Interviewer: The target is a four helix bundle protein from an unclassified Microcoleus.

Its sequence is: MSHREQYIWQRGIYLCQLCYELTKSFHPSELYGITSQIRCASVSIPANIAEGYGRVTRQEYIRYLRIALGSLRELDTHLVISEKVGFAAL

The starting nanobody binder, numbered sequentially along its chain, is: EVQLVESGGGVVQPGGSLRLSCAASGSTSRPSVAAWYRQAPGKQRELVALIFSSGSSHSADSVKGRFTISRVNAKDTVYLQMNSLRPEDTALYYCYMLYFDGDGIDDYWGQGTLVTVSS

Predicted starting complex, target first:
């Protein structure tokens, strides 16, 4: 794994940490609902980045980066929903 | 290449307010995530607040209700409004931006702006 690949993967890990921090204040009743979905999407980001590093071609590598980006967009949507329905407020 | 410049730090009394600014230059797109981190002397850098490109935002539990991150769409500028400041908020505050697209991930840190809360 190159220095650039380690750096990119570490950025995915930081994003995951941010998402766990974000959901700490969510109502406990959402532990298996929106909180779980947010955390699952956030973990998928660095996981797909790492999977791409194992690919033989750059085109396959980019495919996995785009899957990770899709997970980021899913994550962002979940956060918008949680704000609009007031999950952080009791 | 993106460059982040923070401003707005200074010395303030407990209970006071400050507004930090982070201007991004050289960017061709909005960051996927922008955030503020802080580092107190002898401690590790910690997340303070973040905002997604959608405008969805969150503050860490330690500053929730007191600090608010925001962004102005017509400017590449991210703000941190800091109210009800306490001595434990004394730290070097760093702006962070993450750019994530289909071709790669890049992040950038500012040099930091010092906030001192003391009587």

Designer: Every structure here, and every gain, loss or lack of effect, is a computational estimate rather than a measurement.

Interviewer: The first mutant combines L50K and S54G in the binder's CDR2. What happens?

Designer: Leu50 rests against the target's Leu18, and Ser54 hydrogen-bonds to its Asp76. The pair is computed to be unfavorable, so the starting design remains the template, the best so far. No reliable pose emerges. A charge beside a leucine or the missing hydroxyl could be responsible.

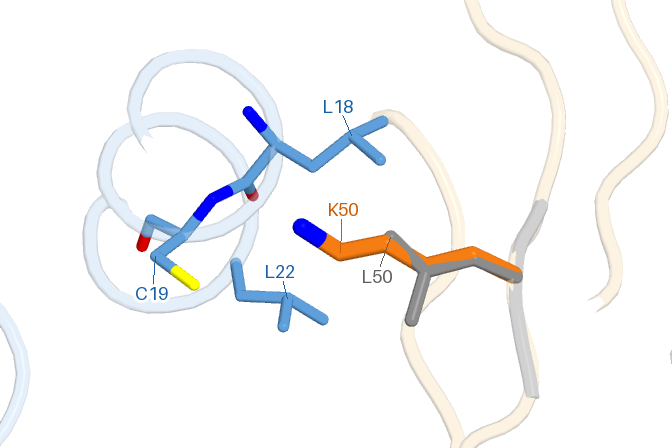
L50K is overlaid near target Leu18, Cys19 and Leu22, with the old side chain gray, the new one orange and target residues blue. Only one of the repeated predictions is pictured each time, with dashes for its possible hydrogen bonds; the text counts only contacts that most of the models share.

Interviewer: What about F52Y in CDR2 with I105L in CDR3?

Designer: Phe52 touches target Leu15, Leu72, Leu75, Asp76 and Leu79, while Ile105 meets target Ile8 and Ile49. The modelled interaction gets weaker, and the binder cannot be placed with confidence. The leucine patch may resist a hydroxyl, or the altered branching at 105 may fit poorly.

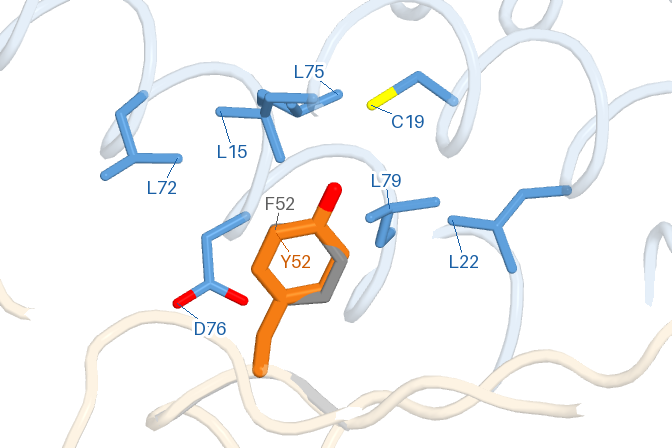
F52Y is overlaid among target Leu15, Leu72, Leu75, Asp76 and Leu79.

Interviewer: And L98W with G102S, both in CDR3?

Designer: Leu98 has no consistent contact, and Gly102 only grazes target Ile62, Arg66 and Leu69. This mutant is computed to be favorable and becomes the template. Trp98 reaches target Ile8 and Ile49, while Ser102 stays peripheral and binder Asp103 loses its salt bridge to target Arg66. The large indole plausibly fills space that leucine cannot, though the changes are not separated.

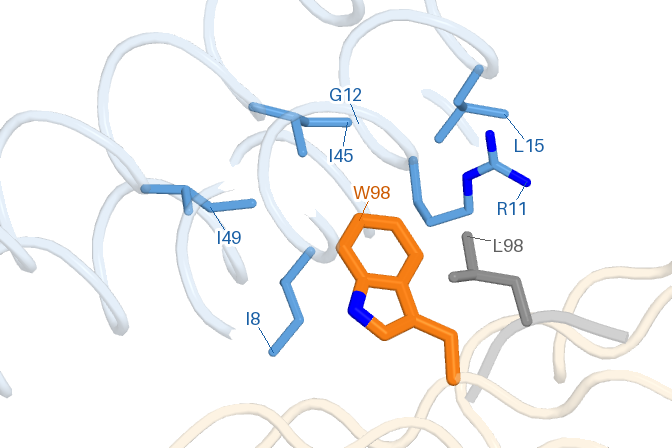
L98W is shown with target Ile8, Arg11, Leu15 and Ile49.

Interviewer: What does D106L do in the same loop?

Designer: Asp106 forms a salt bridge with target Arg4. With leucine, the modelled interaction gets weaker. There is no dependable pose, but losing the charge pair is the likely cost.

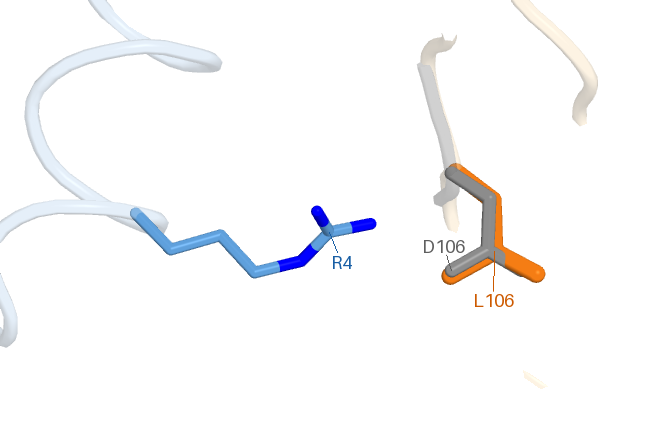
D106L is overlaid beside target Arg4.

Interviewer: How about another CDR3 aspartate, with D101Y?

Designer: Asp101 just brushes target Leu69. The change is computed to be about neutral and is not kept. Tyr101 finds no lasting partner, which may explain the indifference. Elsewhere, binder His58 gains contact with target Leu79 and Leu90, and binder Asp103 pairs with target Arg58, without evident benefit.

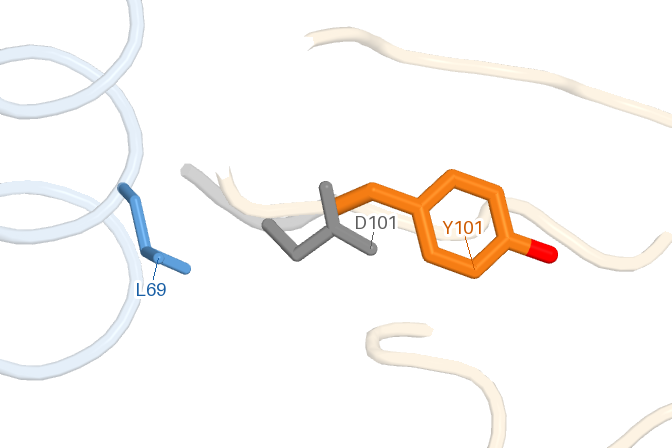
D101Y is shown near target Leu69.

Interviewer: What comes of S56G in CDR2 with F100V in CDR3?

Designer: Ser56 hydrogen-bonds to target Glu83, and Phe100 covers target Leu65, Ala68, Leu69 and Leu72. The modelled interaction gets much weaker, with no trustworthy pose. Valine may be too short for that hydrophobic helix face, while glycine removes a hydroxyl and may loosen CDR2.

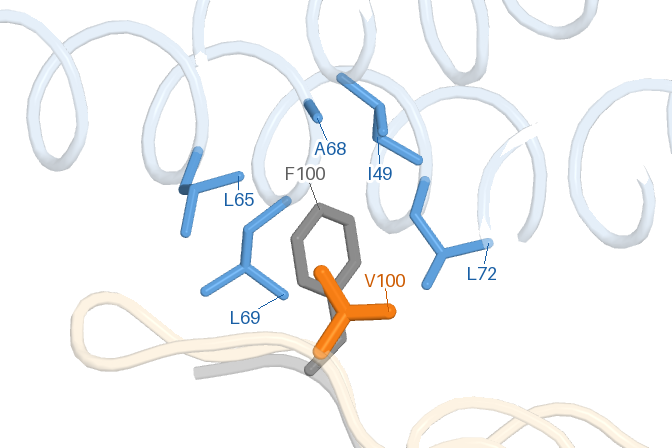
F100V is shown with target Leu65, Ala68, Leu69 and Leu72.

Interviewer: In CDR1, how does S32Y fare?

Designer: Ser32 scarcely reaches target Leu72. Tyrosine is computed to be favorable and joins the template. It lies against target Leu72 and Asp76 and hydrogen-bonds to the Asp76 backbone, while binder Trp98 also gains contact with Leu72. The ring probably bridges a gap, covering nonpolar surface while delivering its hydroxyl to a partner.

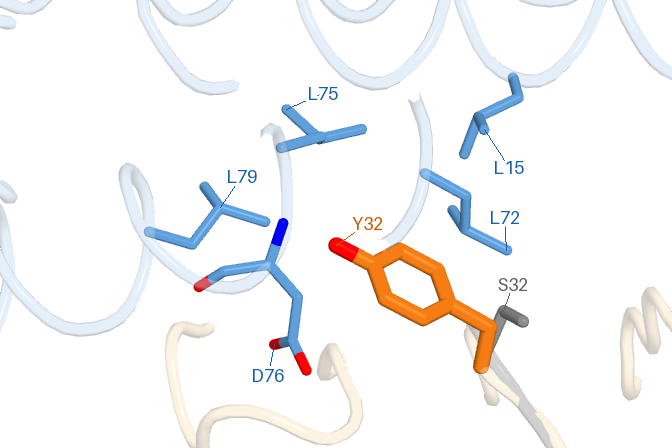
S32Y is overlaid near target Leu15, Leu72, Leu75 and Asp76.

Interviewer: What happens with W98Q in CDR3?

Designer: Trp98 now sits against target Arg11, Leu15 and Leu72 and hydrogen-bonds to the Arg11 backbone. The change is computed to be strongly unfavorable, and no clear pose is found. Glutamine can also donate a hydrogen bond, so the broad ring surface is probably what matters.

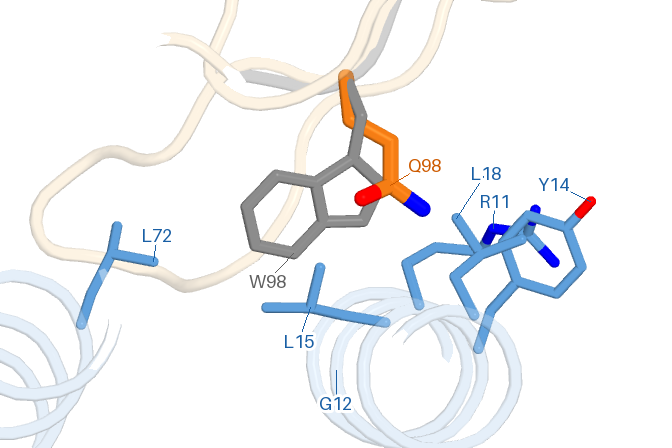
W98Q is overlaid near target Arg11, Leu15 and Leu72.

Interviewer: And S56Q together with D101Y?

Designer: Ser56 touches target Leu79 and bonds to Glu83, while binder Asp101 has no stable contact. The modelled interaction gets stronger, and both changes enter the template. Gln56 lies against target Leu79 and Glu83 and hydrogen-bonds to Ser82. Binder Ser53 and His58 gain hydrogen bonds to target Asp76 and Glu21 respectively, though binder Asp103 loses a backbone bond to target Arg4. Tyr101 still has no steady partner, so the gain may come from how CDR2 settles, but neither change is isolated on this template.

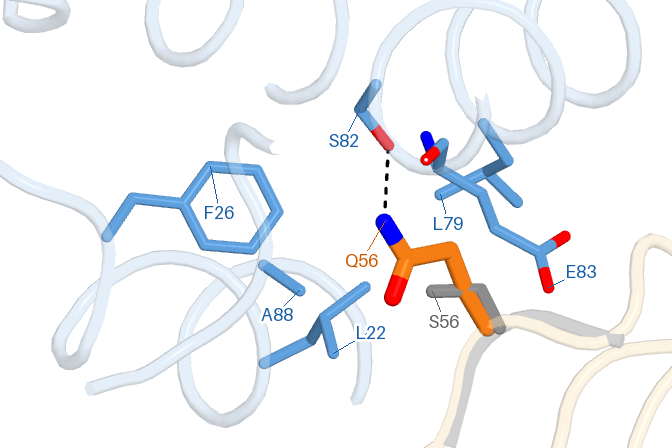
S56Q is shown with target Leu79, Ser82 and Glu83.

Interviewer: What about Y32S with S102R?

Designer: Tyr32 contacts target Leu15, Leu72, Leu75 and Asp76, bonding to the Asp76 backbone. Ser102 skims target Ile62 and Leu65. The pair is computed to be highly unfavorable. The pose shifts, Ser32 hardly reaches target Leu72, and binder Tyr37 and Phe52 lose contacts, although others form. Arg102 also sits near target Arg66, so lost packing and charge repulsion may both contribute.

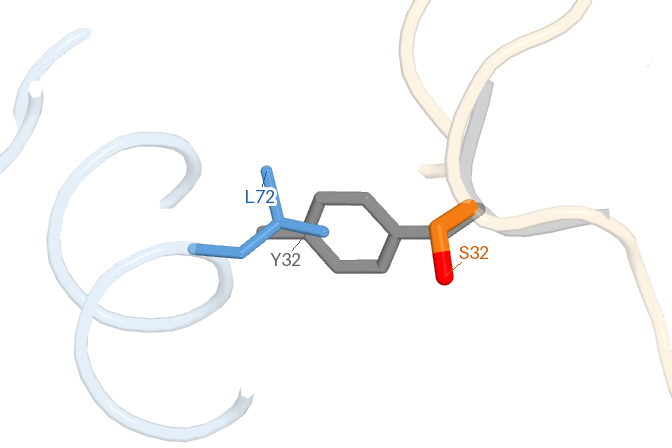
Y32S is overlaid beside target Leu72.

Interviewer: And Y32I alone?

Designer: It replaces the same ring and its bond to the target backbone. The modelled interaction gets far weaker. Ile32 touches only target Leu72, while binder Phe52 loses target Leu18 and binder His58 loses target Glu21. Hydrophobicity alone seems insufficient without tyrosine's reach and hydroxyl.

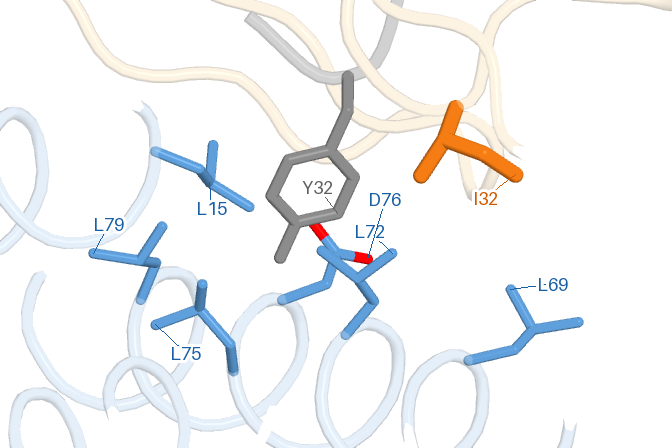
Y32I is shown with target Leu15, Leu72, Leu75 and Asp76.

Interviewer: How does H58K in CDR2 do with G104A in CDR3?

Designer: His58 touches target Glu21 and Leu22, hydrogen-bonding to the glutamate. Gly104 grazes target Arg4, Ile8 and Leu65. The modelled interaction is essentially unchanged, and the template stays. Lys58 keeps both neighbors, adds target Ser25, and engages Glu21 through a salt bridge and a bond to its backbone. Ala104 remains marginal. One polar arrangement may simply substitute for another.

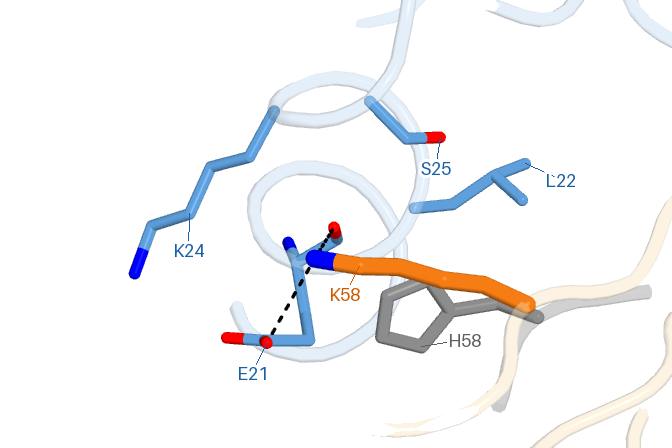
H58K is shown with target Glu21, Leu22 and Ser25.

Interviewer: What follows from Y32R with D107S in CDR3?

Designer: Tyr32 occupies the target's leucine patch beside Asp76. Asp107 hydrogen-bonds to target Tyr7 and forms a salt bridge with Arg11. This mutant is computed to be strongly unfavorable. Arg32 pairs with target Asp76 but gives up the leucine packing, and Ser107 makes only a hydrogen bond to target Arg11. The new salt bridge apparently cannot repay the combined losses.

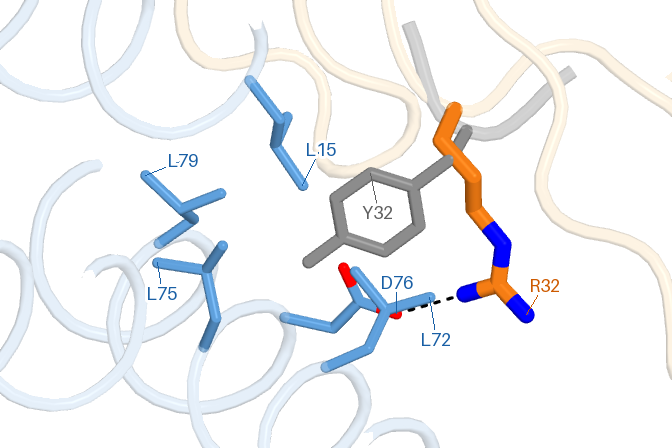
Y32R is shown with target Leu15, Leu72, Leu75 and Asp76.

Interviewer: What about F52Y, this time with Y96V in CDR3?

Designer: Phe52 now meets target Leu18, Cys19, Leu22 and Leu79, and Tyr96 leans on target Tyr14. The modelled interaction gets weaker. The binder adopts a different pose, with Tyr52 bonding to target Trp9 and the Pro46 backbone and touching Ala50. Binder Val96 has no steady contact. Either the added hydroxyl or the lost ring could disfavor the original site.

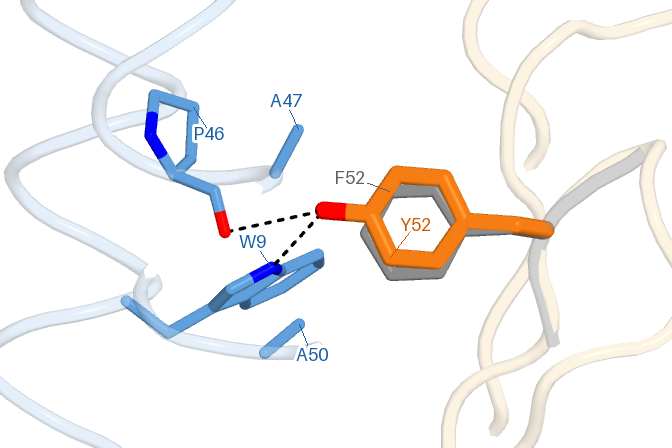
F52Y is overlaid near target Trp9, Pro46 and Ala50.

Interviewer: How does Q56S with S102G turn out?

Designer: Gln56 touches target Leu79 and Glu83 and bonds to Ser82, while Ser102 brushes target Ile62 and Leu65. The combination is computed to be unfavorable. Ser56 keeps target Leu79 and bonds to its backbone but loses the other two partners, and Gly102 stays peripheral. Glycine might make CDR3 too flexible, but the contacts do not settle the cause.

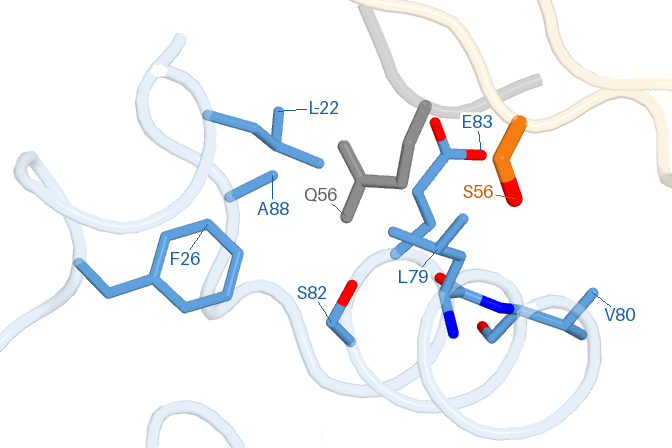
Q56S is shown with target Leu79, Val80, Ser82 and Glu83.

Interviewer: And Q56S with F100M?

Designer: Gln56 starts with those same contacts, and Phe100 lies on target Ala68, Leu69 and Leu72. The modelled interaction gets stronger, making this the template. Met100 keeps all three partners, and Ser56 touches target Leu79 and Glu83 while bonding to the Leu79 backbone. Binder Val33 and Leu47 gain contact with target Leu18 and Glu21 respectively. Long, flexible methionine may mold to the helix more closely, although its effect is not isolated.

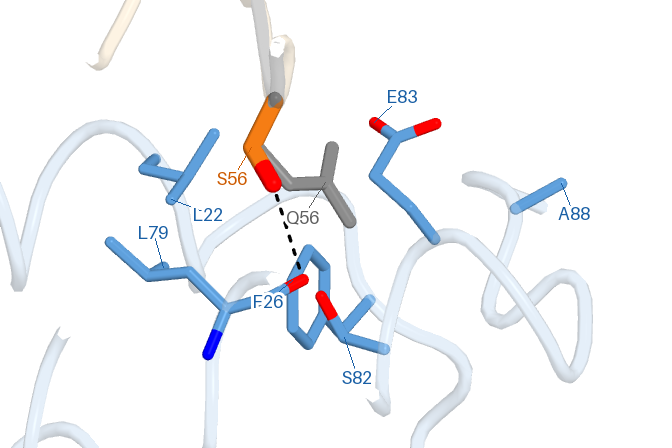
Q56S is shown with target Leu22, Leu79, Ser82 and Glu83.

Interviewer: What do G55I in CDR2 and D107E do?

Designer: Gly55 only skims target Glu83, while Asp107 engages target Tyr7 and Arg11. Together the changes are computed to be unfavorable. Ile55 gains nothing. Glu107 keeps the salt bridge and backbone bond but loses the side-chain hydrogen bond to Tyr7. The longer acid may fit less well, or the loop may need glycine at 55.

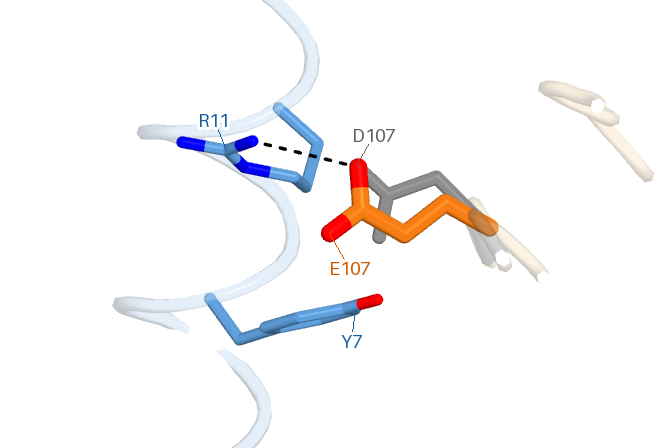
D107E is shown with target Tyr7 and Arg11.

Interviewer: How about S102D?

Designer: Ser102 lightly touches target Ile62, Leu65, Arg66 and Leu69. The computed effect is roughly neutral, so serine stays. Asp102 forms a salt bridge with target Arg66, but the cost of taking water away from both charges may cancel the attraction.

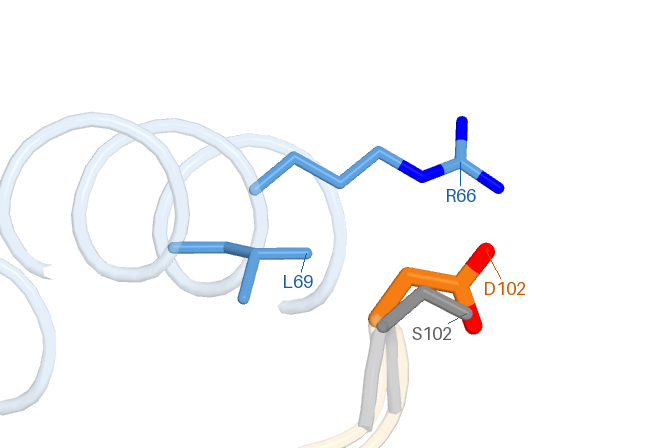
S102D is shown with target Arg66 and Leu69.

Interviewer: What happens with Y32M and D106L?

Designer: Tyr32 fills its leucine patch and now bonds to the backbones of target Leu72 and Asp76. Asp106 pairs with target Arg4. The modelled interaction gets much weaker. In a shifted pose, Met32 touches target Leu69 and Leu72 without hydrogen bonds, and Leu106 merely grazes Arg4. D106L is unfavorable alone on an earlier template, so both losses probably contribute.

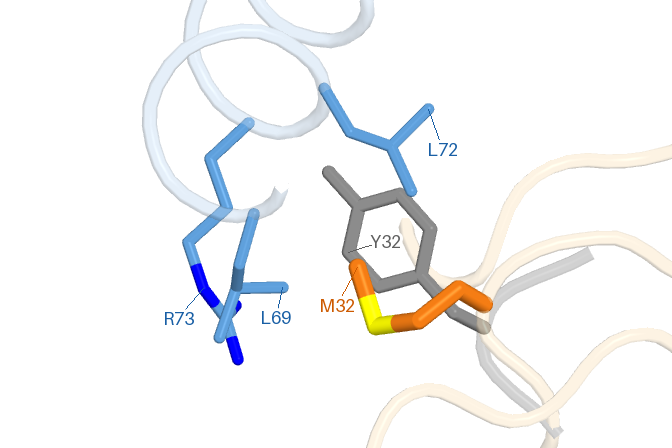
Y32M is overlaid near target Leu69, Leu72 and Arg73.

Interviewer: Which design is best overall?

Designer: It is the template carrying S32Y, L98W, F100M, D101Y and G102S, with position 56 back to serine. Its modelled interaction is far stronger than the starting design's, and its interface is predicted with confidence.

Its sequence is: EVQLVESGGGVVQPGGSLRLSCAASGSTSRPYVAAWYRQAPGKQRELVALIFSSGSSHSADSVKGRFTISRVNAKDTVYLQMNSLRPEDTALYYCYMWYMYSDGIDDYWGQGTLVTVSS

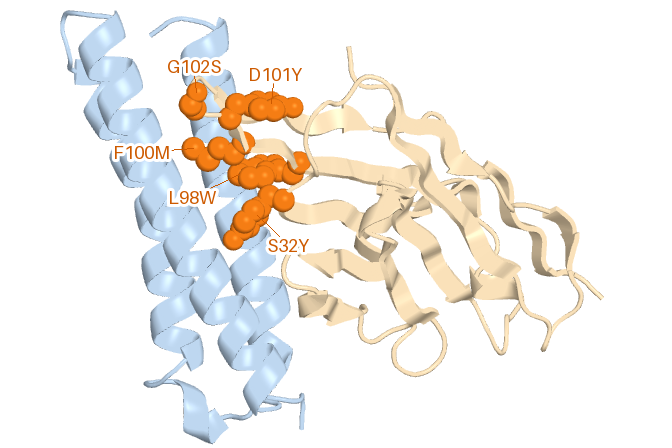
The final complex shows the target in pale blue and the binder in pale orange, with side chains that differ from the start as orange spheres.

Interviewer: What does this target want from a binder?

Designer: The predictions favor large side chains on its leucine-rich helices. The clearest cases are binder Tyr32 and Trp98, which each combine broad packing around target Leu15 and Leu72 with hydrogen bonding to the target backbone. Paired changes also suggest a long hydrophobic residue such as methionine at binder position 100, with Leu50 and Phe52 covering target Leu18 and Leu22, and Tyr96 against target Tyr14.

Around that core, they favor aspartates at binder positions 106 and 107, facing target Arg4 and Arg11, and accept serine or glutamine at 56. Positions 58, 101 and 102 tolerate some variation, but new salt bridges from 58 or 102 bring no clear computed gain.

The predictions argue against replacing the rings at 32 and 98 or removing the charge at 106. Less directly, they disfavor a short side chain at 100 and polar groups at 50 or 52.